# Substitutions in a nanobody designed against a SnoaL-like protein

The target is a SnoaL-like domain-containing protein from an unclassified Microbispora.

Target sequence: MPATPRDLLDRFQQAMLDFSPDSLADLFADEAIYEFVFWTPHRGPSQRYDGREEIRAGFRAAWGSVSKSPLTGFREVCVHETADAEVIISEGEMNAVNHATGRPFTSRFVLVLRARDGRIVHLRDYSDVLRTAAGLGRLTQLFDQVHAESAL

Starting nanobody, numbered sequentially rather than by an antibody scheme: EVQLQASGGGFVQPGGSLRLSCAASGATVSGYSLGWFRQAPGKEREFVSAIVSSDDDTHYYADSVKGRFTISRDNSKNTVYLQMNSLRAEDTATYYCAWTAIGGFFFFSTYWGQGTQVTVSS

Predicted starting complex, target first:
Amino acid sequence: MPATPRDLLDRFQQAMLDFSPDSLADLFADEAIYEFVFWTPHRGPSQRYDGREEIRAGFRAAWGSVSKSPLTGFREVCVHETADAEVIISEGEMNAVNHATGRPFTSRFVLVLRARDGRIVHLRDYSDVLRTAAGLGRLTQLFDQVHAESAL
Amino acid sequence: EVQLQASGGGFVQPGGSLRLSCAASGATVSGYSLGWFRQAPGKEREFVSAIVSSDDDTHYYADSVKGRFTISRDNSKNTVYLQMNSLRAEDTATYYCAWTAIGGFFFFSTYWGQGTQVTVSS
Repeated sequence: MPATPRDLLDRFQQAMLDFSPDSLADLFADEAIYEFVFWTPHRGPSQRYDGREEIRAGFRAAWGSVSKSPLTGFREVCVHETADAEVIISEGEMNAVNHATGRPFTSRFVLVLRARDGRIVHLRDYSDVLRTAAGLGRLTQLFDQVHAESAL
Repeated sequence: EVQLQASGGGFVQPGGSLRLSCAASGATVSGYSLGWFRQAPGKEREFVSAIVSSDDDTHYYADSVKGRFTISRDNSKNTVYLQMNSLRAEDTATYYCAWTAIGGFFFFSTYWGQGTQVTVSS
């Protein structure tokens, strides 16, 4: 039996906890899309990775700047089975720690996950940008990005 | 490991042109937000131009350079360019390229190149 959307959601969250770009990318189909819905610089389209290898490279680059993962766990709030058997929607809470301060924080998210043939073909990641940046002590970097975007 | 090298700076008279290049190793340009920033002595770093990677790349410019500067990329050469025309003394600065990669749950990293000096004077 191919992995179900629910199986893939669980494996996706585990790959995030493992902080493993390879384990993460291997869950995706070759031409899959990972979309960062709330990362819409310059009022344009949301940023995304097109294809498994872009997903791998992007996460490798994004995670490669830190020596230690901030992620400590996930709490399931609700998982919605939809009328489309390929699609589930997860409402969840990420648990994390700011390693510079030792302070824990949480951030809520929604994931819309489409699966086909045992692989993720499209993931829309609706993470809370502000809450996460605040928790990680990265508000200055976020504001630098916002300033670049608002200069349009 | 992503390493960026900006080049193409120099001395030019007002009204002149320069073309900056930013080449990457350890990564490809696809999937990144690609940007140019500048910093004059005693001033804060400011945004110049960006390409946001999407189906059809979207190009952005600061008001101060719109119409004079053009950002572009060449995926086959793993390089981003900034064509700077009609240069003014106020464009004098160190220019930096920056590439931003995003991970899940809005974890991101920005990689900066070493700067290249642009000096516009008569």

All structures and binding effects described here are computed, and none is measured experimentally.

## p.Phe108Trp

In the binder's CDR3, Phe108 lies against target Gln141 and Leu142, and its backbone hydrogen-bonds to Arg138. With tryptophan here, predicted affinity is higher, and the mutant becomes the parent. Trp108 keeps the hydrogen bond and the Leu142 contact while also packing against target Trp39, Ala133 and Arg138. The larger indole probably covers this partly nonpolar surface more fully.

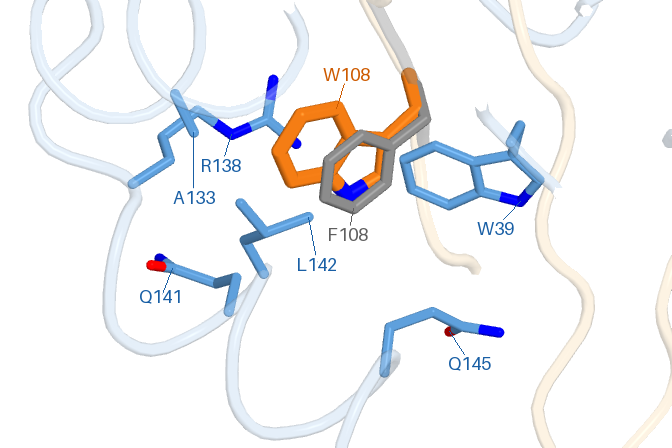
The p.Phe108Trp site, with the old side chain in gray, the new one in orange and target residues, including Trp39, Ala133, Arg138 and Leu142, in blue. Only one of the repeated predictions is pictured each time, with dashes for its possible hydrogen bonds; the description keeps to bonds found in a majority of the models.

## p.Tyr32Met, p.Ala50Arg and p.Val52Arg

Tyr32 in CDR1 grazes target Gln47. In CDR2, Ala50 has no stable contact and Val52 rests on target His42. Together, the three substitutions are predicted to be beneficial and are carried forward. Arg50 meets target His42 and forms a salt bridge with Glu149, Arg52 hydrogen-bonds to the target Ser46 backbone, and Met32 finds no lasting partner. The new polar contacts may outweigh the placement of Arg52 near the like-charged target Arg48, which loses its salt bridge to binder Asp55. No single substitution can be credited.

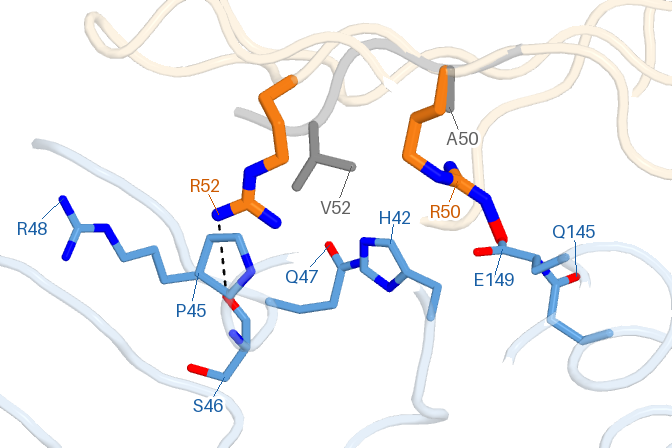
The p.Val52Arg and p.Ala50Arg sites near target His42, Ser46, Arg48 and Glu149, with the old binder overlaid on the new pose.

## p.Arg50Asp

This substitution reverses the charge of binder Arg50, which contacts target His42 and pairs with Glu149. Predicted affinity is about the same, and the parent is retained. Asp50 makes no stable contact, but binder Thr58 reaches target Pro45 and the binder Phe105 backbone bonds to target Asp125. Either such gains compensate or the salt bridge contributes little.

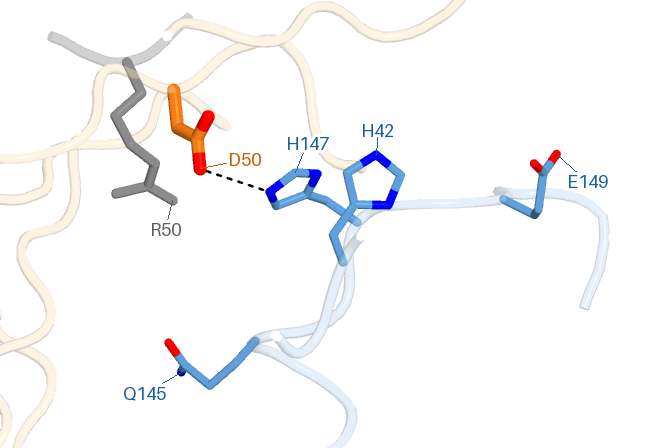
The p.Arg50Asp site with target His42, Gln145, His147 and Glu149.

## p.Trp108Phe

Binder Trp108, which touches target Trp39, Ala133, Arg138 and Leu142, reverts to phenylalanine. The reversion is predicted to be deleterious, so tryptophan stays. Phe108 preserves most of the contacts and adds target Gln141, but no longer reaches Ala133. The larger ring is thus favored in two backgrounds, plausibly for its longer reach.

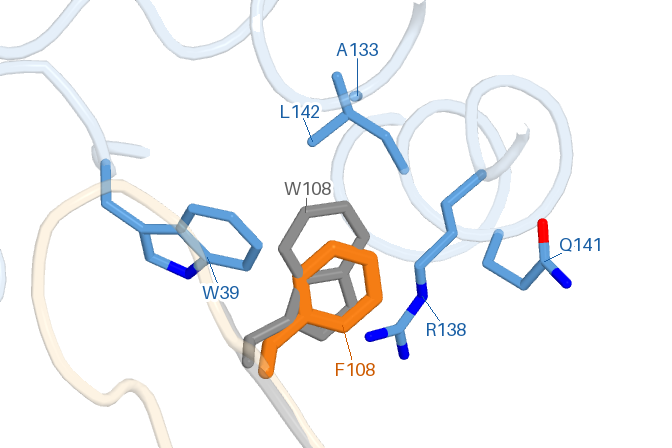
The p.Trp108Phe site among target Trp39, Ala133, Arg138, Gln141 and Leu142.

## p.Ser53Thr, p.Thr100Asn and p.Phe107Trp

Binder Ser53 skims target Glu54, Thr100 contacts target Trp39 and hydrogen-bonds to Gln145, and Phe107 lies against target Pro70 and Leu136. The triple mutant has lower predicted affinity and is set aside. Thr53 behaves much like serine, while Asn100 touches Gln145 without the hydrogen bond. Trp107 bonds to target Ser65 and the Ala62 backbone but leaves Pro70, and neighboring binder Phe106 loses target Phe38 and Trp39. Disturbed loop packing is a possible cause, although the individual effects cannot be separated.

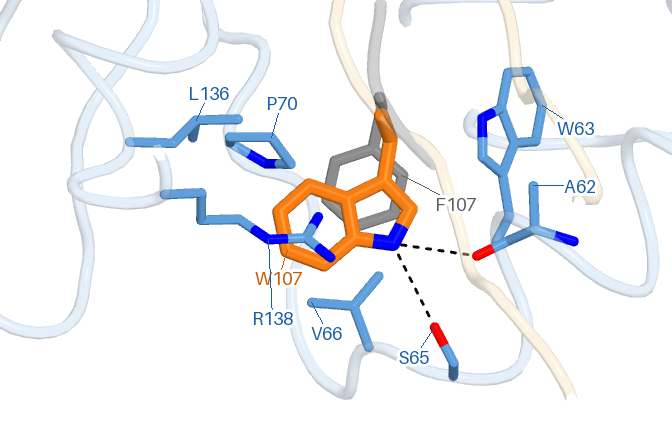
The p.Phe107Trp site with target Ala62, Ser65, Val66, Pro70 and Leu136.

## p.Phe106Gly

Binder Phe106 spreads across target Phe38, Trp39, Ser127, Asp128, Val129 and Thr132. Removing its side chain is predicted to be neutral, and the parent is unchanged. Gly106 makes only glancing contacts, but the adjacent Phe105 backbone gains hydrogen bonds to target Asp125 and Ser127. Glycine's flexibility may let backbone bonding make up for the lost packing.

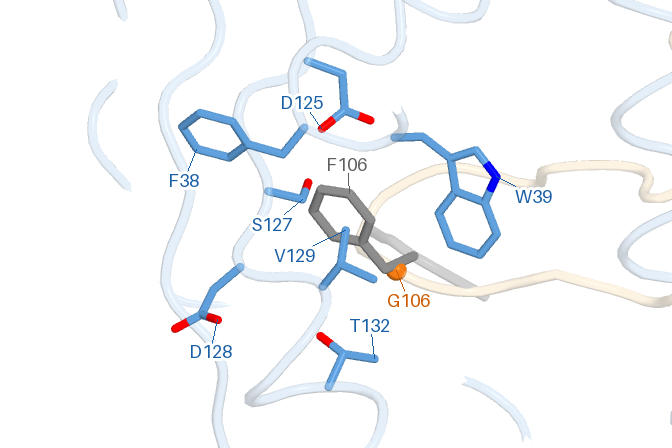
The p.Phe106Gly site with target Phe38, Trp39, Asp125, Ser127 and Val129.

## p.Ser109Trp

Binder Ser109 sits against target Ala62 and hydrogen-bonds to its backbone and to Ser65. Predicted affinity is lower with tryptophan, and serine is kept. Trp109 touches Ser65 but makes neither bond, and binder Phe106 loses contact with target Phe38, Trp39 and Ser127. The site appears to suit a small hydroxyl group that can approach the target backbone closely.

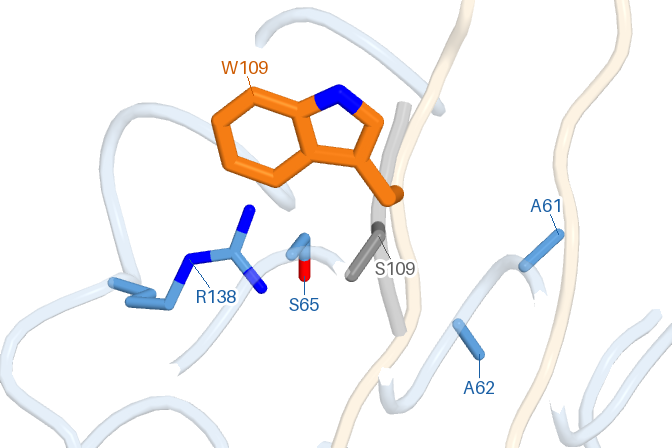
The p.Ser109Trp site with target Ala61, Ala62, Ser65 and Arg138.

## p.Trp99Ile

Near the start of CDR3, Trp99 leans on a target helix at Gly58 and Ala61. Isoleucine is predicted to be beneficial, making this mutant the new parent. Ile99 has no stable target contact, so its own interactions do not explain the result. Elsewhere, binder Ser30 gains a hydrogen bond to target Glu54, and the binder Gly31 backbone gains one to target Gln47. Removing the bulky ring may allow CDR1 to settle against the target.

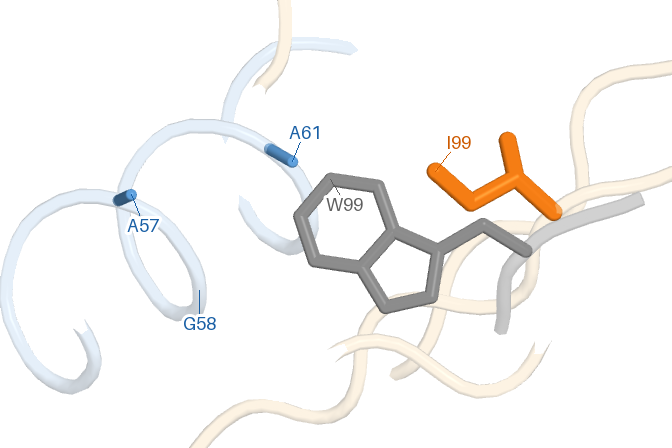
The p.Trp99Ile site beside target Ala57, Gly58 and Ala61.

## p.Ser54Lys

Ser54 in CDR2 rests against target Pro45. Lysine leaves predicted affinity essentially unchanged and is not adopted. Lys54 forms salt bridges with target Asp50 and Glu54, while binder Arg52 loses a hydrogen bond to the target Trp39 backbone. The cost of desolvating and ordering a flexible charged side chain may cancel the attraction.

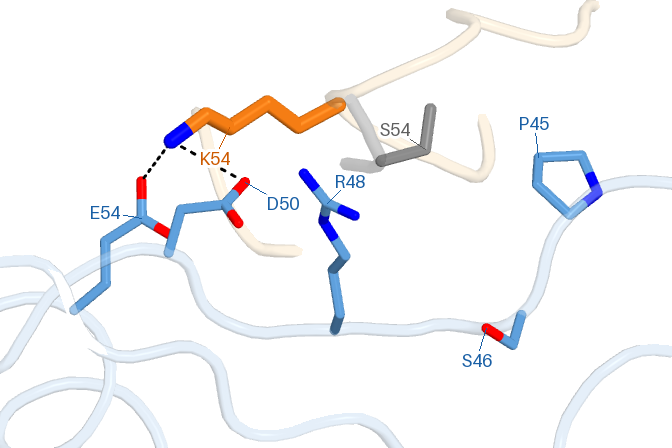
The p.Ser54Lys site with target Pro45, Asp50 and Glu54.

## p.Ile102Leu

Binder Ile102 contacts target Phe36, Trp39 and Gln47, with a backbone hydrogen bond to Tyr49. The change to leucine is predicted to be neutral, and isoleucine remains. Leu102 reproduces all these interactions, suggesting that this largely aromatic patch accepts either branching pattern in an aliphatic side chain of this size.

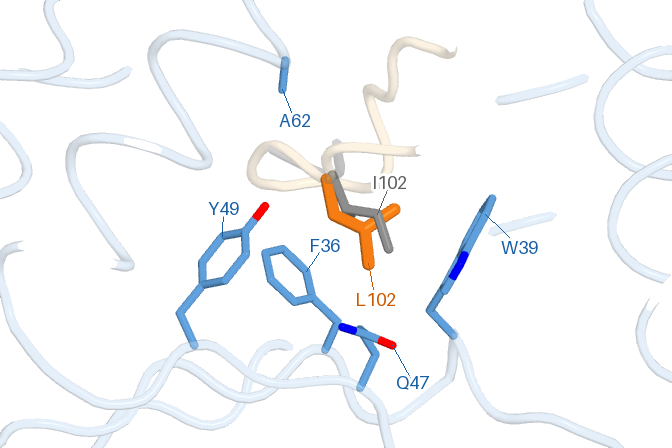
The p.Ile102Leu site with target Phe36, Trp39, Gln47 and Tyr49.

## p.Gly103Glu, p.Phe105Tyr and p.Phe106Ala

Binder Gly103 lightly touches target Phe36, Phe59 and Ala62. Binder Phe105 occupies a pocket formed by target Phe12, Met16, Phe74, Met94 and Phe109, and its neighbor Phe106 covers a patch that includes target Phe38 and Trp39. Predicted affinity is far lower for the triple mutant, which is discarded. No reliable binding arrangement emerges, so new contacts cannot be assigned. Introducing a charge and a hydroxyl group into nonpolar surroundings is a plausible cause, but no substitution is isolated.

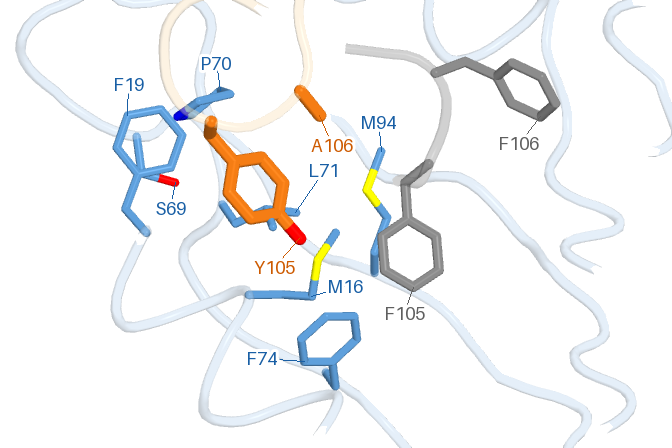
The p.Phe105Tyr and p.Phe106Ala sites overlaid on the parent's pose, near target Met16, Phe19, Pro70, Phe74 and Met94.

## p.Ala27Tyr

Ala27 in CDR1 makes marginal contact with target Ala61. Tyrosine here is predicted to be deleterious and is not retained. Tyr27 finds no stable partner, and the hydrogen bonds from binder Ser30 and Gly31 to target Glu54 and Gln47 disappear. The large ring may displace CDR1 while offering no packing in return.

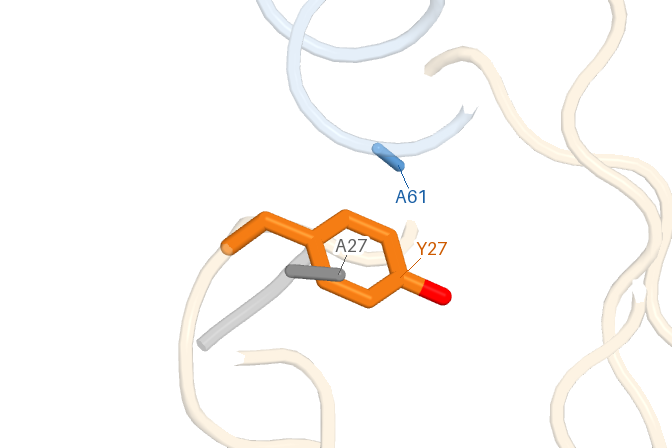
The p.Ala27Tyr site with target Ala61.

## p.Ala101Gly, p.Phe105Trp and p.Trp108Phe

In the parent, Ala101 lies against target Ala61 and Ala62, Phe105 fills the hydrophobic pocket, and Trp108 spans the surface around target Trp39 and Ala133. The combination is predicted to be strongly deleterious, and the parent stands. The mutant cannot be placed on the target with confidence. Tryptophan may be too large for the pocket, and glycine may loosen the loop. Only p.Trp108Phe has been examined alone, lowering predicted affinity in an earlier parent.

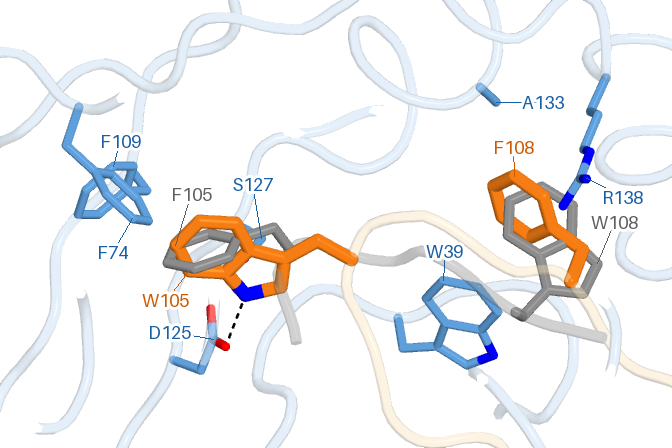
The p.Phe105Trp and p.Trp108Phe sites with target Trp39, Phe74, Phe109, Ala133 and Arg138.

## p.Ser33Tyr, p.Arg50Asn and p.Gly103Asp

Binder Ser33 brushes target Gln47 and Glu149, Arg50 pairs with that glutamate, and Gly103 sits near target Phe36, Phe59 and Ala62. This mutant has much lower predicted affinity and is dropped. The binder shifts on the target: Tyr33 meets target His42 and Gln47, Asn50 lacks the Glu149 salt bridge, and Asp103 pairs with target Arg138. Both mutants with an acidic residue at position 103 fare very poorly, which suggests a preference for glycine, although each carries other substitutions.

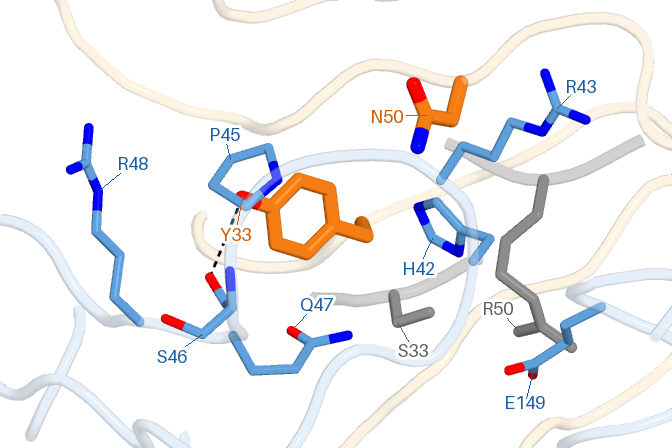
The p.Ser33Tyr and p.Arg50Asn sites with target His42, Arg43, Gln47 and Glu149.

## p.Phe106Gly in the Ile99 parent

Binder Phe106 now contacts target Phe36, Phe38, Trp39, Ser127 and Val129. Predicted affinity is higher with glycine, and the mutant becomes the parent. Gly106 itself scarcely meets the target, but the backbones of binder Gly103 and Phe105 gain hydrogen bonds to target Trp63 and Thr132, respectively. A more flexible loop may seat its backbone better. The same substitution is predicted to be neutral alongside Trp99, so the balance between lost packing and new bonds seems to depend on the rest of the loop.

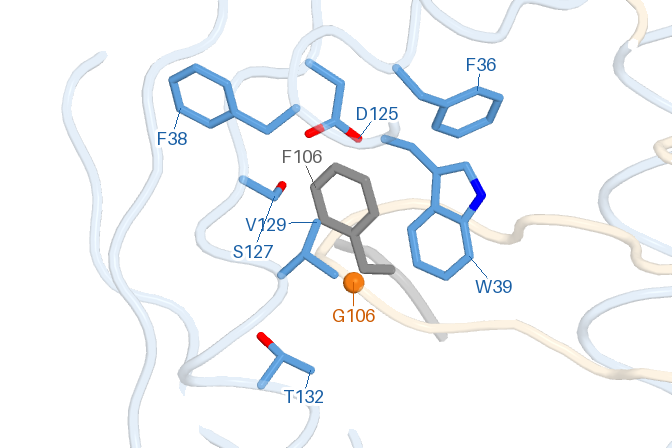
The p.Phe106Gly site with target Phe36, Phe38, Trp39, Ser127, Val129 and Thr132.

## p.Asp55Gly

In the current parent, Asp55 of CDR2 forms a salt bridge with target Arg48. Glycine lowers predicted affinity, so aspartate is kept. Gly55 has no stable contact, and neighboring Ser54 comes away from target Pro45. Aspartate probably supplies a useful complementary charge and may also help hold the loop in shape.

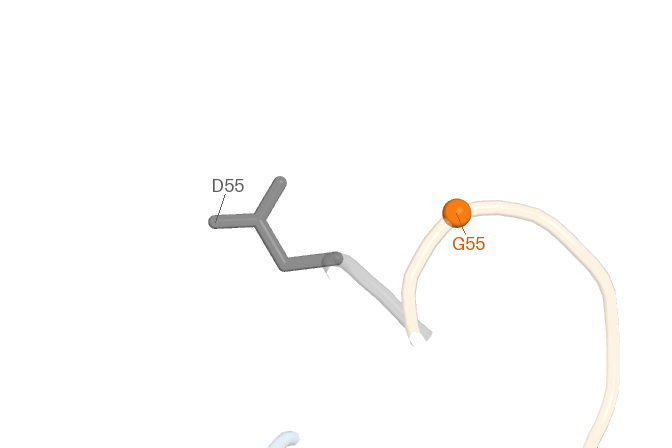
The p.Asp55Gly site, with the old binder overlaid on the new pose and no target residue near enough to draw.

## p.Ile102Leu in the Gly106 parent

Binder Ile102 still lies against target Phe36, Trp39 and Gln47 and bonds through its backbone to Tyr49. With leucine, predicted affinity is again about the same, and the parent is retained. Leu102 keeps these contacts, and binder Phe105 adds one with target Met94. The two isomers appear interchangeable in both backgrounds.

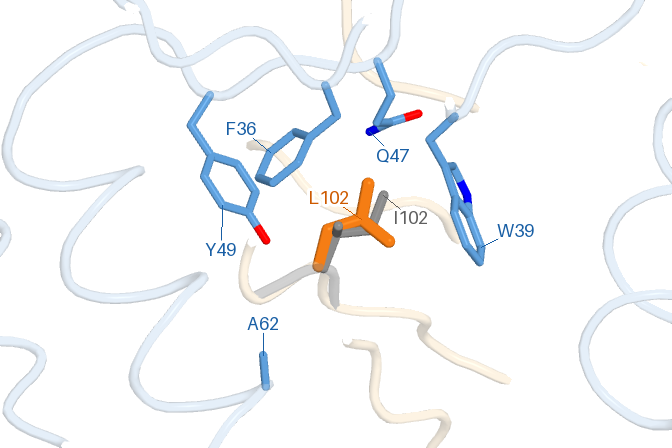
The p.Ile102Leu site with target Phe36, Trp39, Gln47, Tyr49 and Ala62.

## Final design and target preferences

The best design carries p.Tyr32Met, p.Ala50Arg, p.Val52Arg, p.Trp99Ile, p.Phe106Gly and p.Phe108Trp. Its predicted affinity is far higher than that of the starting nanobody, and its interface is modelled with confidence.

Final sequence: EVQLQASGGGFVQPGGSLRLSCAASGATVSGMSLGWFRQAPGKEREFVSRIRSSDDDTHYYADSVKGRFTISRDNSKNTVYLQMNSLRAEDTATYYCAITAIGGFGFWSTYWGQGTQVTVSS

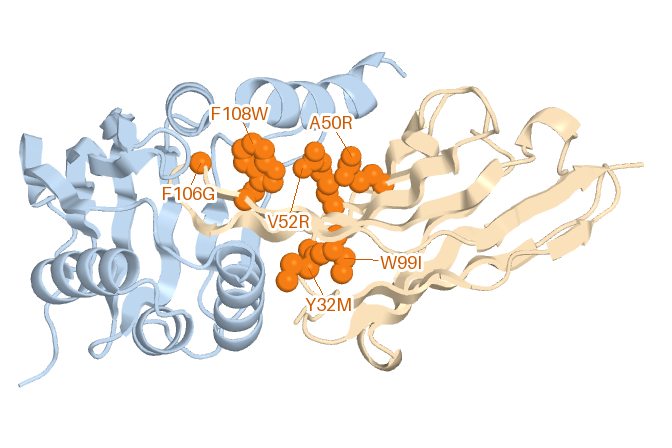
The final complex, with the target in pale blue, the binder in pale orange and side chains that differ from the start as orange spheres.

The predictions favor an interface carried by hydrophobic side chains in CDR3. Phe105 occupies the pocket lined by target Phe12, Met16, Phe74, Phe109 and Leu111, while binder Phe107 lies against target Trp63, Val66, Pro70 and Leu136. Tryptophan is preferred to phenylalanine at binder position 108, and either isoleucine or leucine serves at 102.

Around these anchors, the predictions favor modest size: alanine at 101, glycine at 103, a hydrogen-bonding serine at 109, isoleucine over tryptophan at 99 and, with Ile99 present, glycine at 106. In CDR2, the best-supported charge pair is Asp55 with target Arg48. Binder Arg50 and Arg52 both pair with target Glu149 in the final model, but reversing the charge at 50 or adding salt bridges at 54 is predicted to be neutral in earlier parents.

The predictions argue against bulky aromatic residues at binder positions 27 and 109 and against removing the Asp55 side chain. Acidic residues at 103, tyrosine or tryptophan at 105 and tryptophan at 107 also look unfavorable, although that evidence comes only from combined substitutions.